# Pairing a minibinder with the helix and strands of an ATPase

An arginine in one of the target's strands stands out at this site: it takes hydrogen bonds from both the end of a binder helix and the loop that follows. The target is a histidine kinase-, DNA gyrase B-, and HSP90-like ATPase from Bacillota, possibly just one domain of it, and the binder has 75 residues. All structures and outcomes here come from computer prediction, not from measurement.

Target sequence: MRSEKSKIQGIVKELMSNSLNAGATEIKVQVDRGKEKTVIKVTDNGKGMDEKTLKGVLDLLNQPRRDELEDYYGGLAGDSQTASGLNIVGMLVDEAKVFSEEGKGTTVEVVRYKR

Starting binder: DSEREKEEEIEREIEELAEEIKAAIEEAEEEGGGPPPPPPDLRKIIERLLSLLLELIDLFLDGGPDSFEIEFRLN

Folding the sequences together gives this model.
């Protein structure tokens, strides 16, 4: 069974990897572990996304959280070449917001409630 | 303690990588002079940067504050 720390670590890894792959030269990672929820926010100045891509990313990130897959978190996240990193993040979080504009960069904010 | 020493070492390595990239960019923009060293392999440097930033995240998750922020900039 994976720890809550390990799940947060993997979420951050996948989001940062996406920022670097988008050509970002500036990345800010914010983590707030409260009593009721953890909020993770990653902001970058990478290439950004067009409207169609953004819609697809939002759909992936806002899929239902899947507690039954949490035990795979470390393996799948560490091996993102075999699976979409944003799909993995979507399965681990309860809520997601994405703000992105082509040429400006991207901000992803995800929320994971403690259960 | 040793966690603080690890954090400081990781931050130092991040700063060294950032300065190496900055120097390579500045040399590419300058005219003349002797031959500069070859630019670093940016893909490998980016992969190492990701690894170091993740190590720093791990240290904060293990024993750091409940809320934290890490910022990386090349410029």

The binder's second helix lies against the target helix running from Lys5 to Leu20. Its strand pairs along target residues Thr25 to Arg33, the arginine above. Below, residues numbered 33 or lower are the target's, and those from 46 upward are the binder's. Each candidate is compared with the parent, the best design so far.

## Candidate 1

Q: Would Asp66Val + Glu69Leu be predicted to bind less well than the parent?

A: Yes, far less well. In the parent, loop residue Asp66 pairs its backbone with target Arg33, while strand residue Glu69 touches Lys28 and hydrogen-bonds to Gln30. Greasy replacements may suit these polar neighbours poorly, but no reliable complex emerges to show which edit matters.

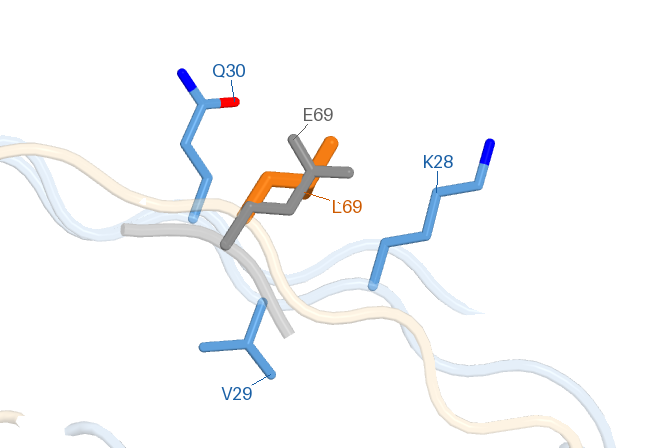
Glu69Leu beside target Lys28, Val29 and Gln30, with the old side chain gray, the new one orange and target residues blue. These views use one predicted model apiece and draw its polar contacts as dashes; the text goes by what most predictions agree on, which may be fewer bonds.

## Candidate 2

Q: How does Asp66Pro + Phe68Gln + Glu71Ser affect predicted affinity?

A: It falls sharply, and the binder's placement becomes uncertain. Proline has no backbone NH to donate near target Arg33, glutamine replaces the ring resting on Val31, and serine shortens the side chain against Lys28. Any of these could contribute.

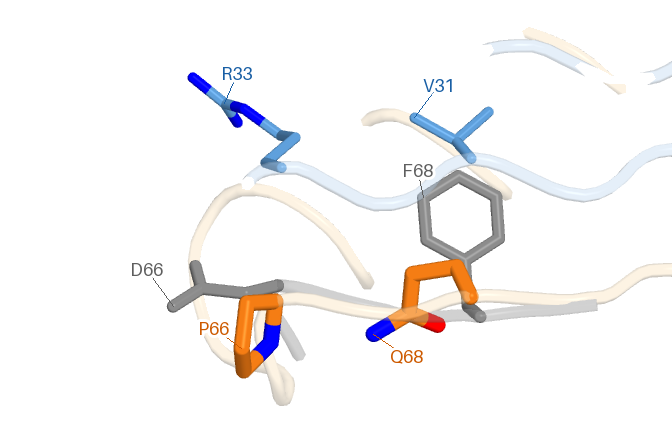
Phe68Gln and Asp66Pro near target Val31 and Arg33.

## Candidate 3

Q: Is modelled binding impaired by Phe60Gln + Pro65Trp + Glu69Arg?

A: Yes, it is impaired. The parent's Phe60 and Pro65 both make backbone hydrogen bonds to target Arg33, so the edits may disturb the turn from helix to strand. Arg69 also brings positive charge near Lys28. Without a dependable pose, these remain guesses.

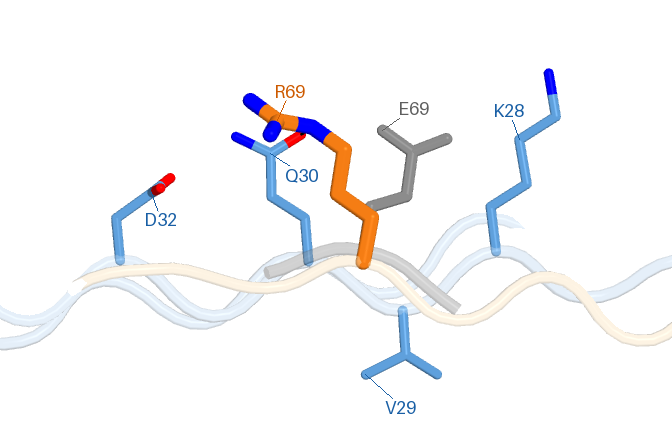
Glu69Arg with target Lys28, Val29, Gln30 and Asp32.

## Candidate 4

Q: Is Ile57Phe expected to bind less well than the parent?

A: Yes, less well. This helix position trades contact with target Val12 for Ile8 and Val31. Meanwhile Leu53 leaves Met16, and the hydrogen bonds from Asp58 to Gln9 and Phe60 to Arg33 disappear. The ring seems too bulky to fit without displacing its neighbours.

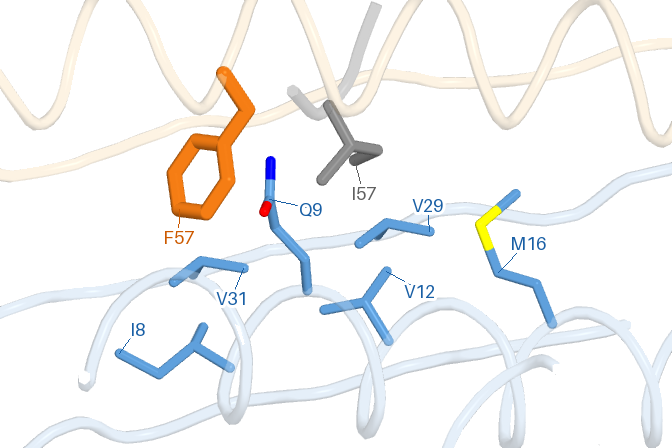
Ile57Phe among target Ile8, Gln9, Val12, Met16, Val29 and Val31.

## Candidate 5

Q: What does Leu61Gln do to computed affinity?

A: It lowers it. Near the end of the binder helix, Leu61 nestles among target Lys5, Ile8, Gln9 and Arg33. Glutamine holds no lasting contact, and the binder shifts, gaining contacts at Met16 but losing those of Leu54 and Ile57. Leucine probably serves as a hydrophobic anchor.

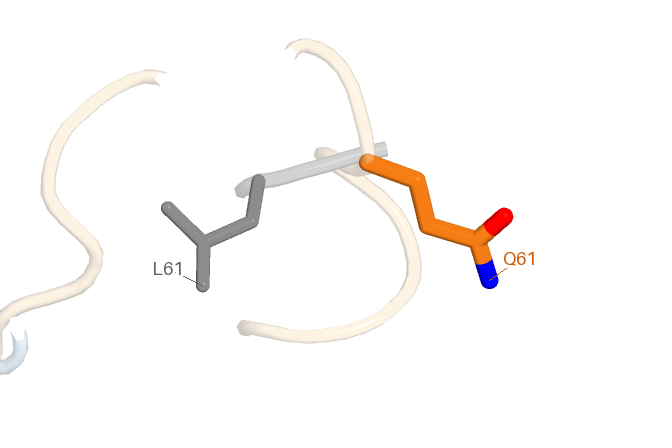
Leu61Gln, with the old binder laid onto the new pose and no target residue close enough to draw.

## Candidate 6

Q: Does Leu50Ile + Ser67Thr + Ile70Phe impair predicted binding?

A: Not at all; it is enhanced, and this becomes the parent. In the helix, Ile50 touches target Lys13, Ser17 and Leu20. In the strand, Thr67 keeps the hydrogen bond to Asp32, and Phe70 adds side-chain contact with Val29 to its backbone pairing. Leu53 also reaches Val12. A better-filled hydrophobic interface is plausible, though no single edit can be credited.

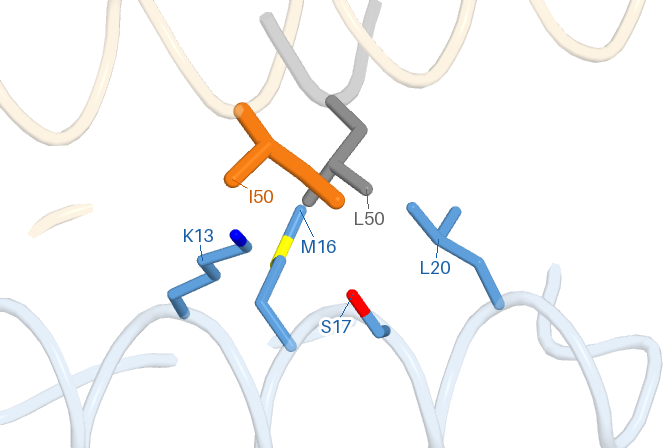
Leu50Ile against target Lys13, Met16, Ser17 and Leu20.

## Candidate 7

Q: Would Leu54Tyr + Phe72Leu + Leu74Glu bind less well in the model?

A: Yes, much less well, with no trustworthy pose. In the parent, Leu54 fits against target Gln9, Val12 and Lys13, Phe72 covers Met16, Leu20 and Ile27, and Leu74 rests on Thr25. The edits alter helix packing and the strand's far end together, so their effects cannot be separated.

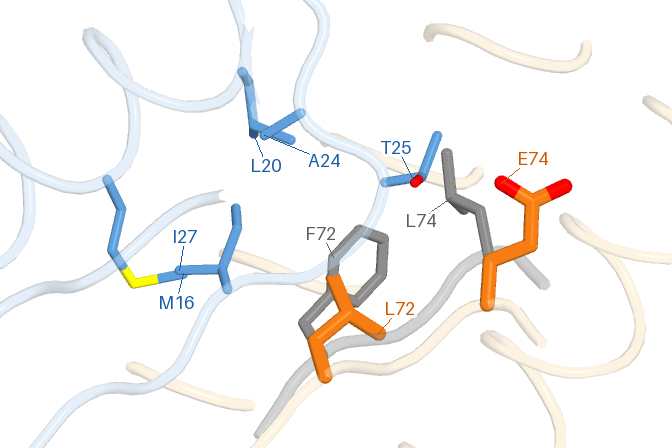
Phe72Leu and Leu74Glu near target Met16, Leu20, Ala24, Thr25 and Ile27.

## Candidate 8

Q: How does predicted affinity respond to Phe70Leu?

A: It decreases. Leucine preserves backbone pairing with target Val29 but loses the side-chain contact, and Leu53 and Leu54 come away from Val12. The larger ring apparently fills space that supports both strand and helix, which suggests it contributes to the gain in candidate 6.

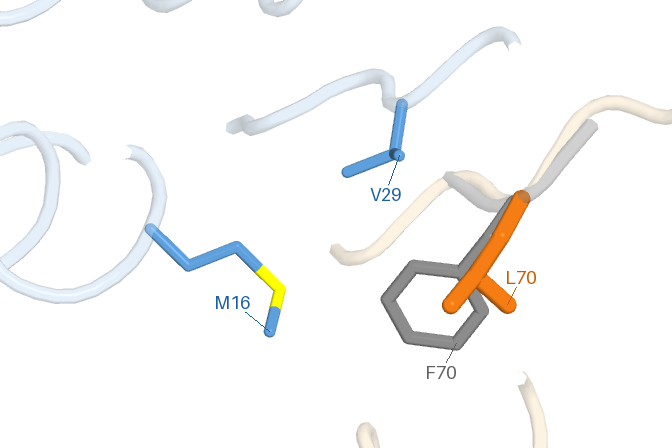
Phe70Leu beside target Met16 and Val29.

## Candidate 9

Q: Is computed binding impaired by Phe68Tyr + Glu69Arg?

A: Yes, it is weaker. Arg69 gains a hydrogen bond to target Gln30, which Glu69 only grazes in this parent. Tyr68, however, keeps just its backbone pairing with Val31, and Gly63 loses its bond to Arg33. A hydroxyl may be unwelcome in this hydrophobic spot, although neither edit is tested alone.

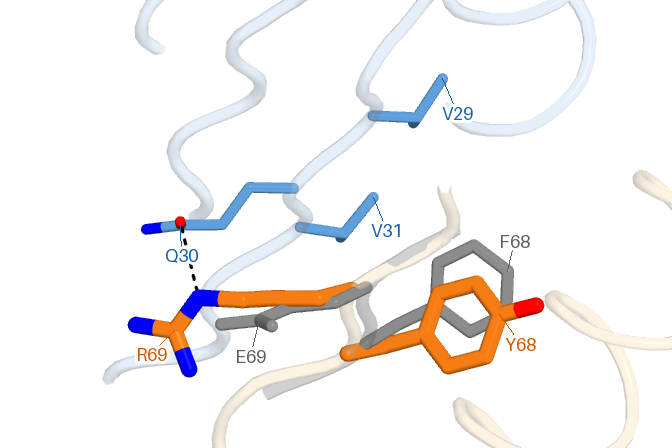
Phe68Tyr and Glu69Arg along target Val29, Gln30 and Val31.

## Candidate 10

Q: Should Gly64Trp be expected to bind less well than the parent?

A: Yes, far less well. The backbone of loop residue Gly64 hydrogen-bonds to target Arg33, whereas tryptophan hardly reaches it. Gly63 loses its bond too, and Leu61 leaves Ile8, despite new polar contacts at Glu69. The turn probably needs a backbone shape that glycine adopts easily.

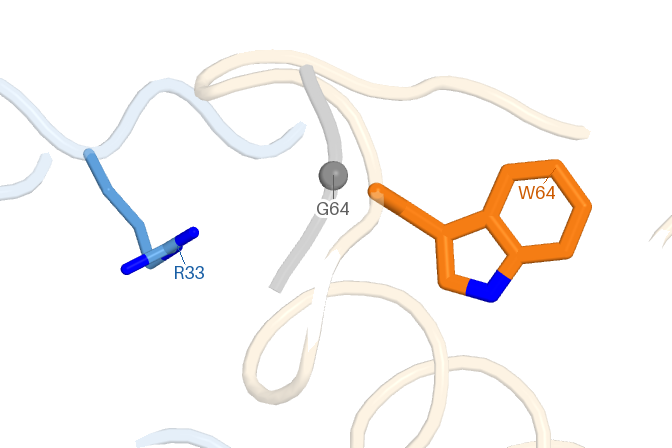
Gly64Trp near target Arg33.

## Candidate 11

Q: What effect does Ile46Glu have on modelled affinity?

A: Affinity increases, and the edit is carried forward. Ile46, at the edge of the helix interface, only brushes target Leu20. Glutamate settles against it, and Leu49 gains contact with Met16 and Leu20, although Phe72 leaves Leu20. Glutamate may be packing with its carbon stem while its charge stays in water.

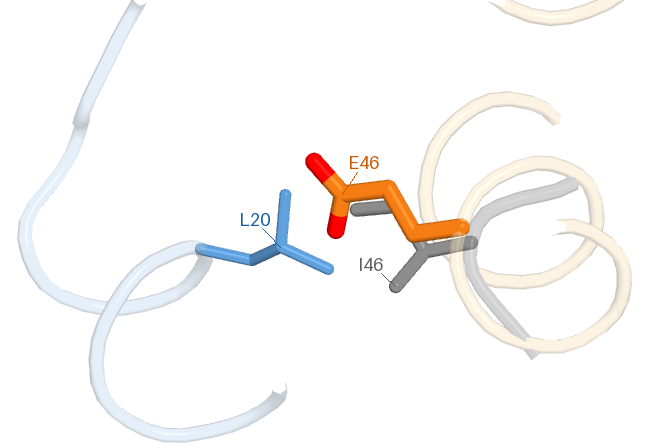
Ile46Glu beside target Leu20.

## Candidate 12

Q: Does Ile50Asp + Leu54Arg impair predicted binding?

A: Yes, severely. Ile50 spans target Lys13, Met16, Ser17 and Leu20, but aspartate touches only Lys13. Arg54 retains Gln9, loses Val12 and sits close to the like charge of Lys13. Unlike the edge, the middle of this helix face seems a poor place for charges.

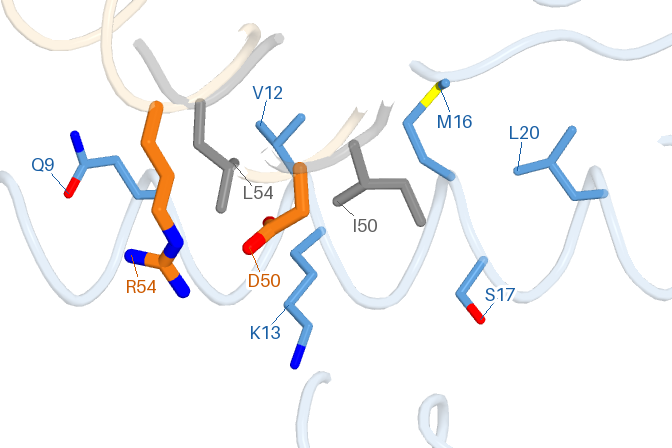
Leu54Arg and Ile50Asp facing target Gln9, Val12, Lys13, Met16, Ser17 and Leu20.

## Candidate 13

Q: Would Leu74Met be predicted to bind less well than the parent?

A: No, about as well, and the parent stays. Just past the binder strand, methionine reproduces both leucine's backbone pairing and its side-chain contact with target Thr25. Either nonpolar shape appears to serve.

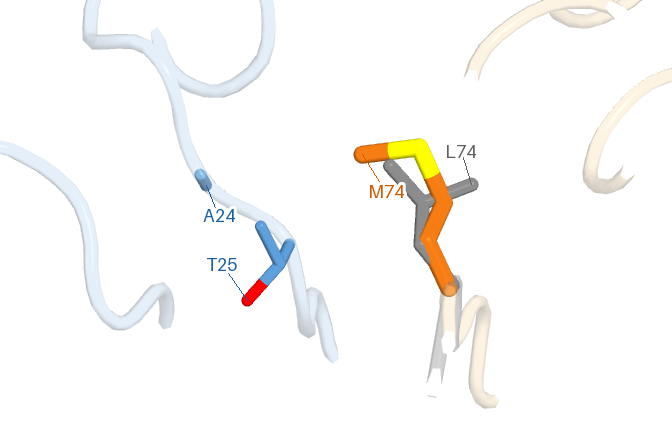
Leu74Met next to target Ala24 and Thr25.

## Candidate 14

Q: How does Leu54Trp + Ile57His + Phe68Met change computed affinity?

A: It drops steeply. Trp54 keeps none of leucine's contacts, and His57 abandons target Gln9 and Val12 to hydrogen-bond with Lys5. Met68 still touches Val31, but Glu46 and Leu49 leave Leu20. Bulk and polarity may unseat the helix, though blame cannot be apportioned here.

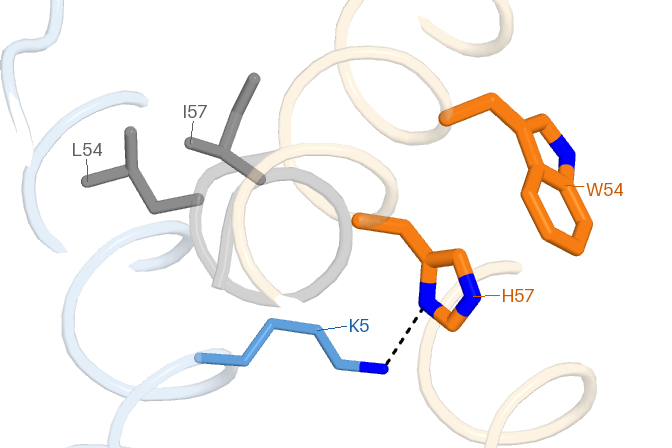
Leu54Trp and Ile57His with target Lys5, the old binder laid onto the new pose.

## Candidate 15

Q: Is modelled binding impaired by Phe72Ile?

A: No, it improves, giving a new parent. Isoleucine keeps contact with target Met16 and backbone pairing with Ile27, though it no longer packs against Ile27. Glu69 gains a salt bridge to Lys28, while Leu49 and Leu53 lose some packing. These mixed changes do not clearly explain the gain; isoleucine's preference for strands may help.

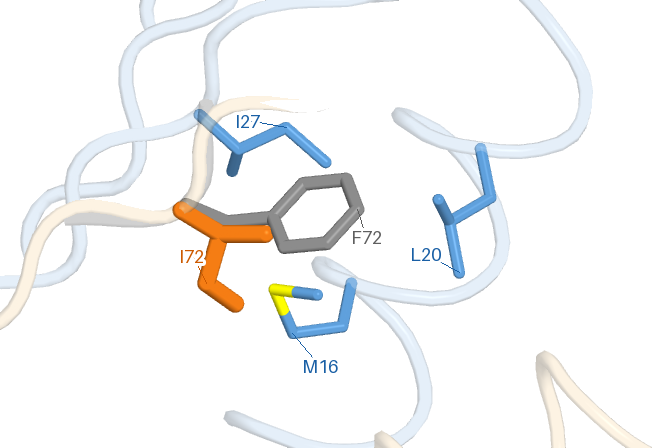
Phe72Ile among target Met16, Leu20 and Ile27.

## Candidate 16

Q: Is Leu53Ala + Pro65Gln + Leu74Thr expected to bind less well?

A: Yes, less well. Ala53 still touches target Met16, and Thr74 swaps packing on Thr25 for an extra hydrogen bond to its backbone. Gln65 loses proline's backbone bond to Arg33, as Phe60 and Gly63 lose theirs. A loosened turn is one explanation, but the other edits may share responsibility.

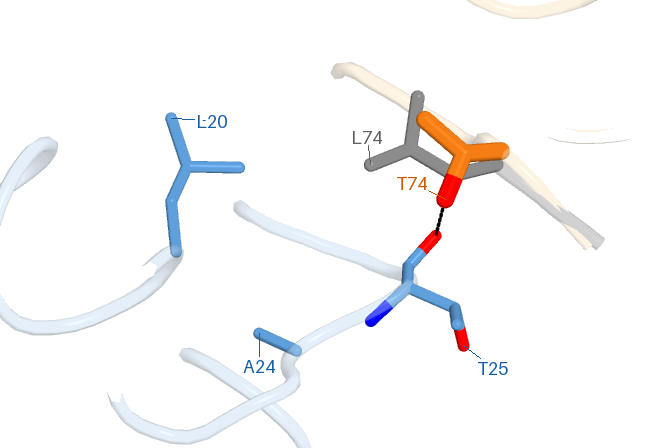
Leu74Thr near target Leu20, Ala24 and Thr25.

## Candidate 17

Q: What does Phe68Trp do to predicted affinity?

A: It has no discernible effect, so the parent is kept. Tryptophan preserves the pairing and packing with target Val31 and extends to Val29. Thr67 loses its bond to Asp32 and Glu69 its packing on Lys28, perhaps cancelling any benefit.

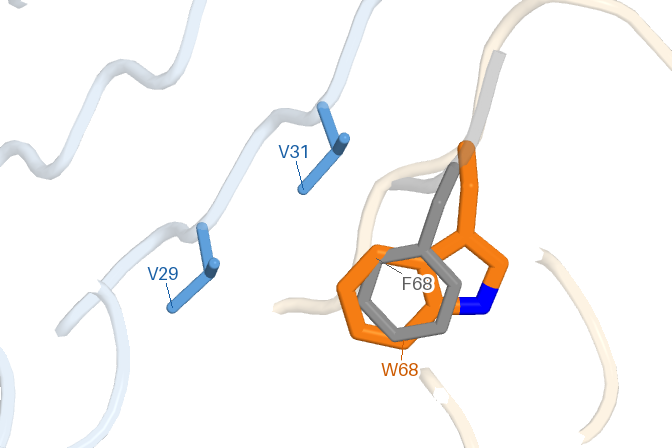
Phe68Trp over target Val29 and Val31.

## Candidate 18

Q: Does Phe68Met impair computed binding?

A: Yes, greatly. Backbone pairing with target Val31 survives, but side-chain contact goes, along with the bonds from Gly63 to Arg33 and Thr67 to Asp32. Since tryptophan is tolerated, a broad, largely nonpolar ring may brace this region better than a flexible chain. This edit could also account for part of the loss in candidate 14.

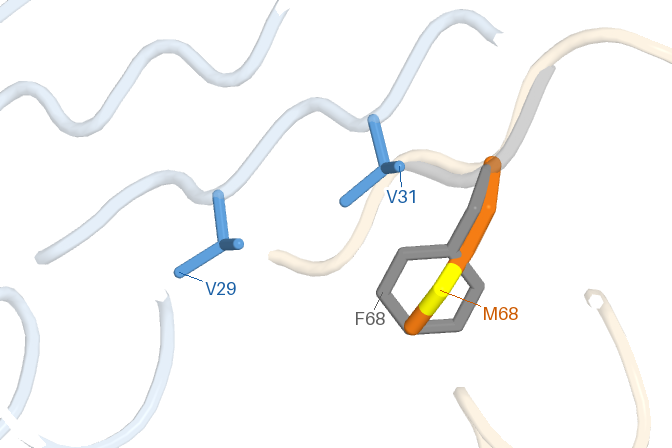
Phe68Met beside target Val29 and Val31.

## Candidate 19

Q: Would Leu49Ile + Glu71Gln be predicted to bind less well than the parent?

A: No, it would bind better, and both edits are kept. Helix position 49 only skims target Met16 before and after. In the strand, neutral Gln71 removes a negative charge close to Glu26. Leu53, Phe70 and Ile72 regain packing on Val12, Val29 and Ile27 respectively, while Glu69 loses its salt bridge. Relief of repulsion is a reasonable inference, although the edits are not separated.

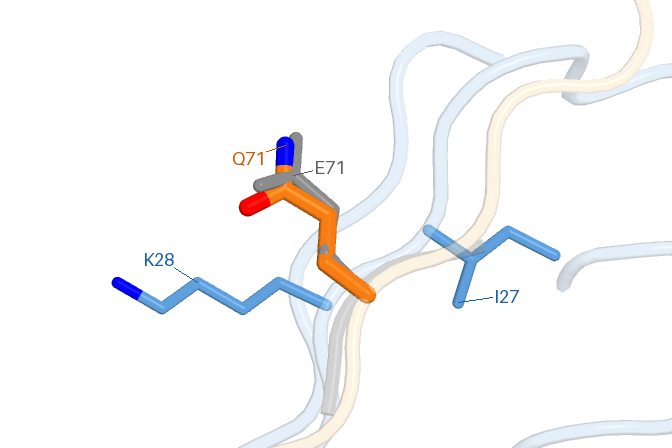
Glu71Gln beside target Ile27 and Lys28.

## The resulting design

Candidate 19 is the best overall, carrying Ile46Glu + Leu49Ile + Leu50Ile + Ser67Thr + Ile70Phe + Glu71Gln + Phe72Ile. It is predicted to bind far better than the starting design, with a confidently modelled interface.

Final binder: DSEREKEEEIEREIEELAEEIKAAIEEAEEEGGGPPPPPPDLRKIEERIISLLLELIDLFLDGGPDTFEFQIRLN

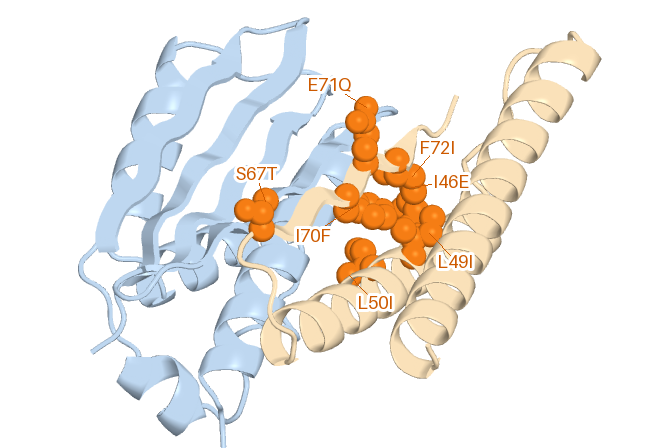
The whole final complex, with the target pale blue, the binder pale orange and side chains that differ from the start as orange spheres.

## What this target wants

Against the target helix, the predictions favor medium-sized aliphatic side chains at binder positions 50, 53, 54, 57 and 61, covering the face from Ile8 to Leu20. A ring at 57 or glutamine at 61 weakens predicted binding, as do combinations placing charge at 50 or charge or bulk at 54. Charges fit better at the edges, with Glu46 beside target Leu20 and Asp58 and Asp62 pairing with Lys5.

Around target Arg33, they favor leaving the turn intact so that its backbone can make hydrogen bonds. Gly64 has the clearest support, while Pro65 and Asp66 are changed only in combinations, all unfavorable.

Along the target strand, they favor backbone pairing reinforced by hydrophobic side chains: phenylalanine or tryptophan at 68 over Val31, phenylalanine at 70 over Val29, isoleucine at 72 by Ile27, and leucine or methionine at 74 on Thr25. Methionine at 68 and leucine at 70 are best avoided. The alternating positions appear suited to polar residues, with Thr67 meeting target Asp32, Arg73 pairing with Glu26 and, more tentatively, a neutral side chain at 71 avoiding repulsion from that same glutamate.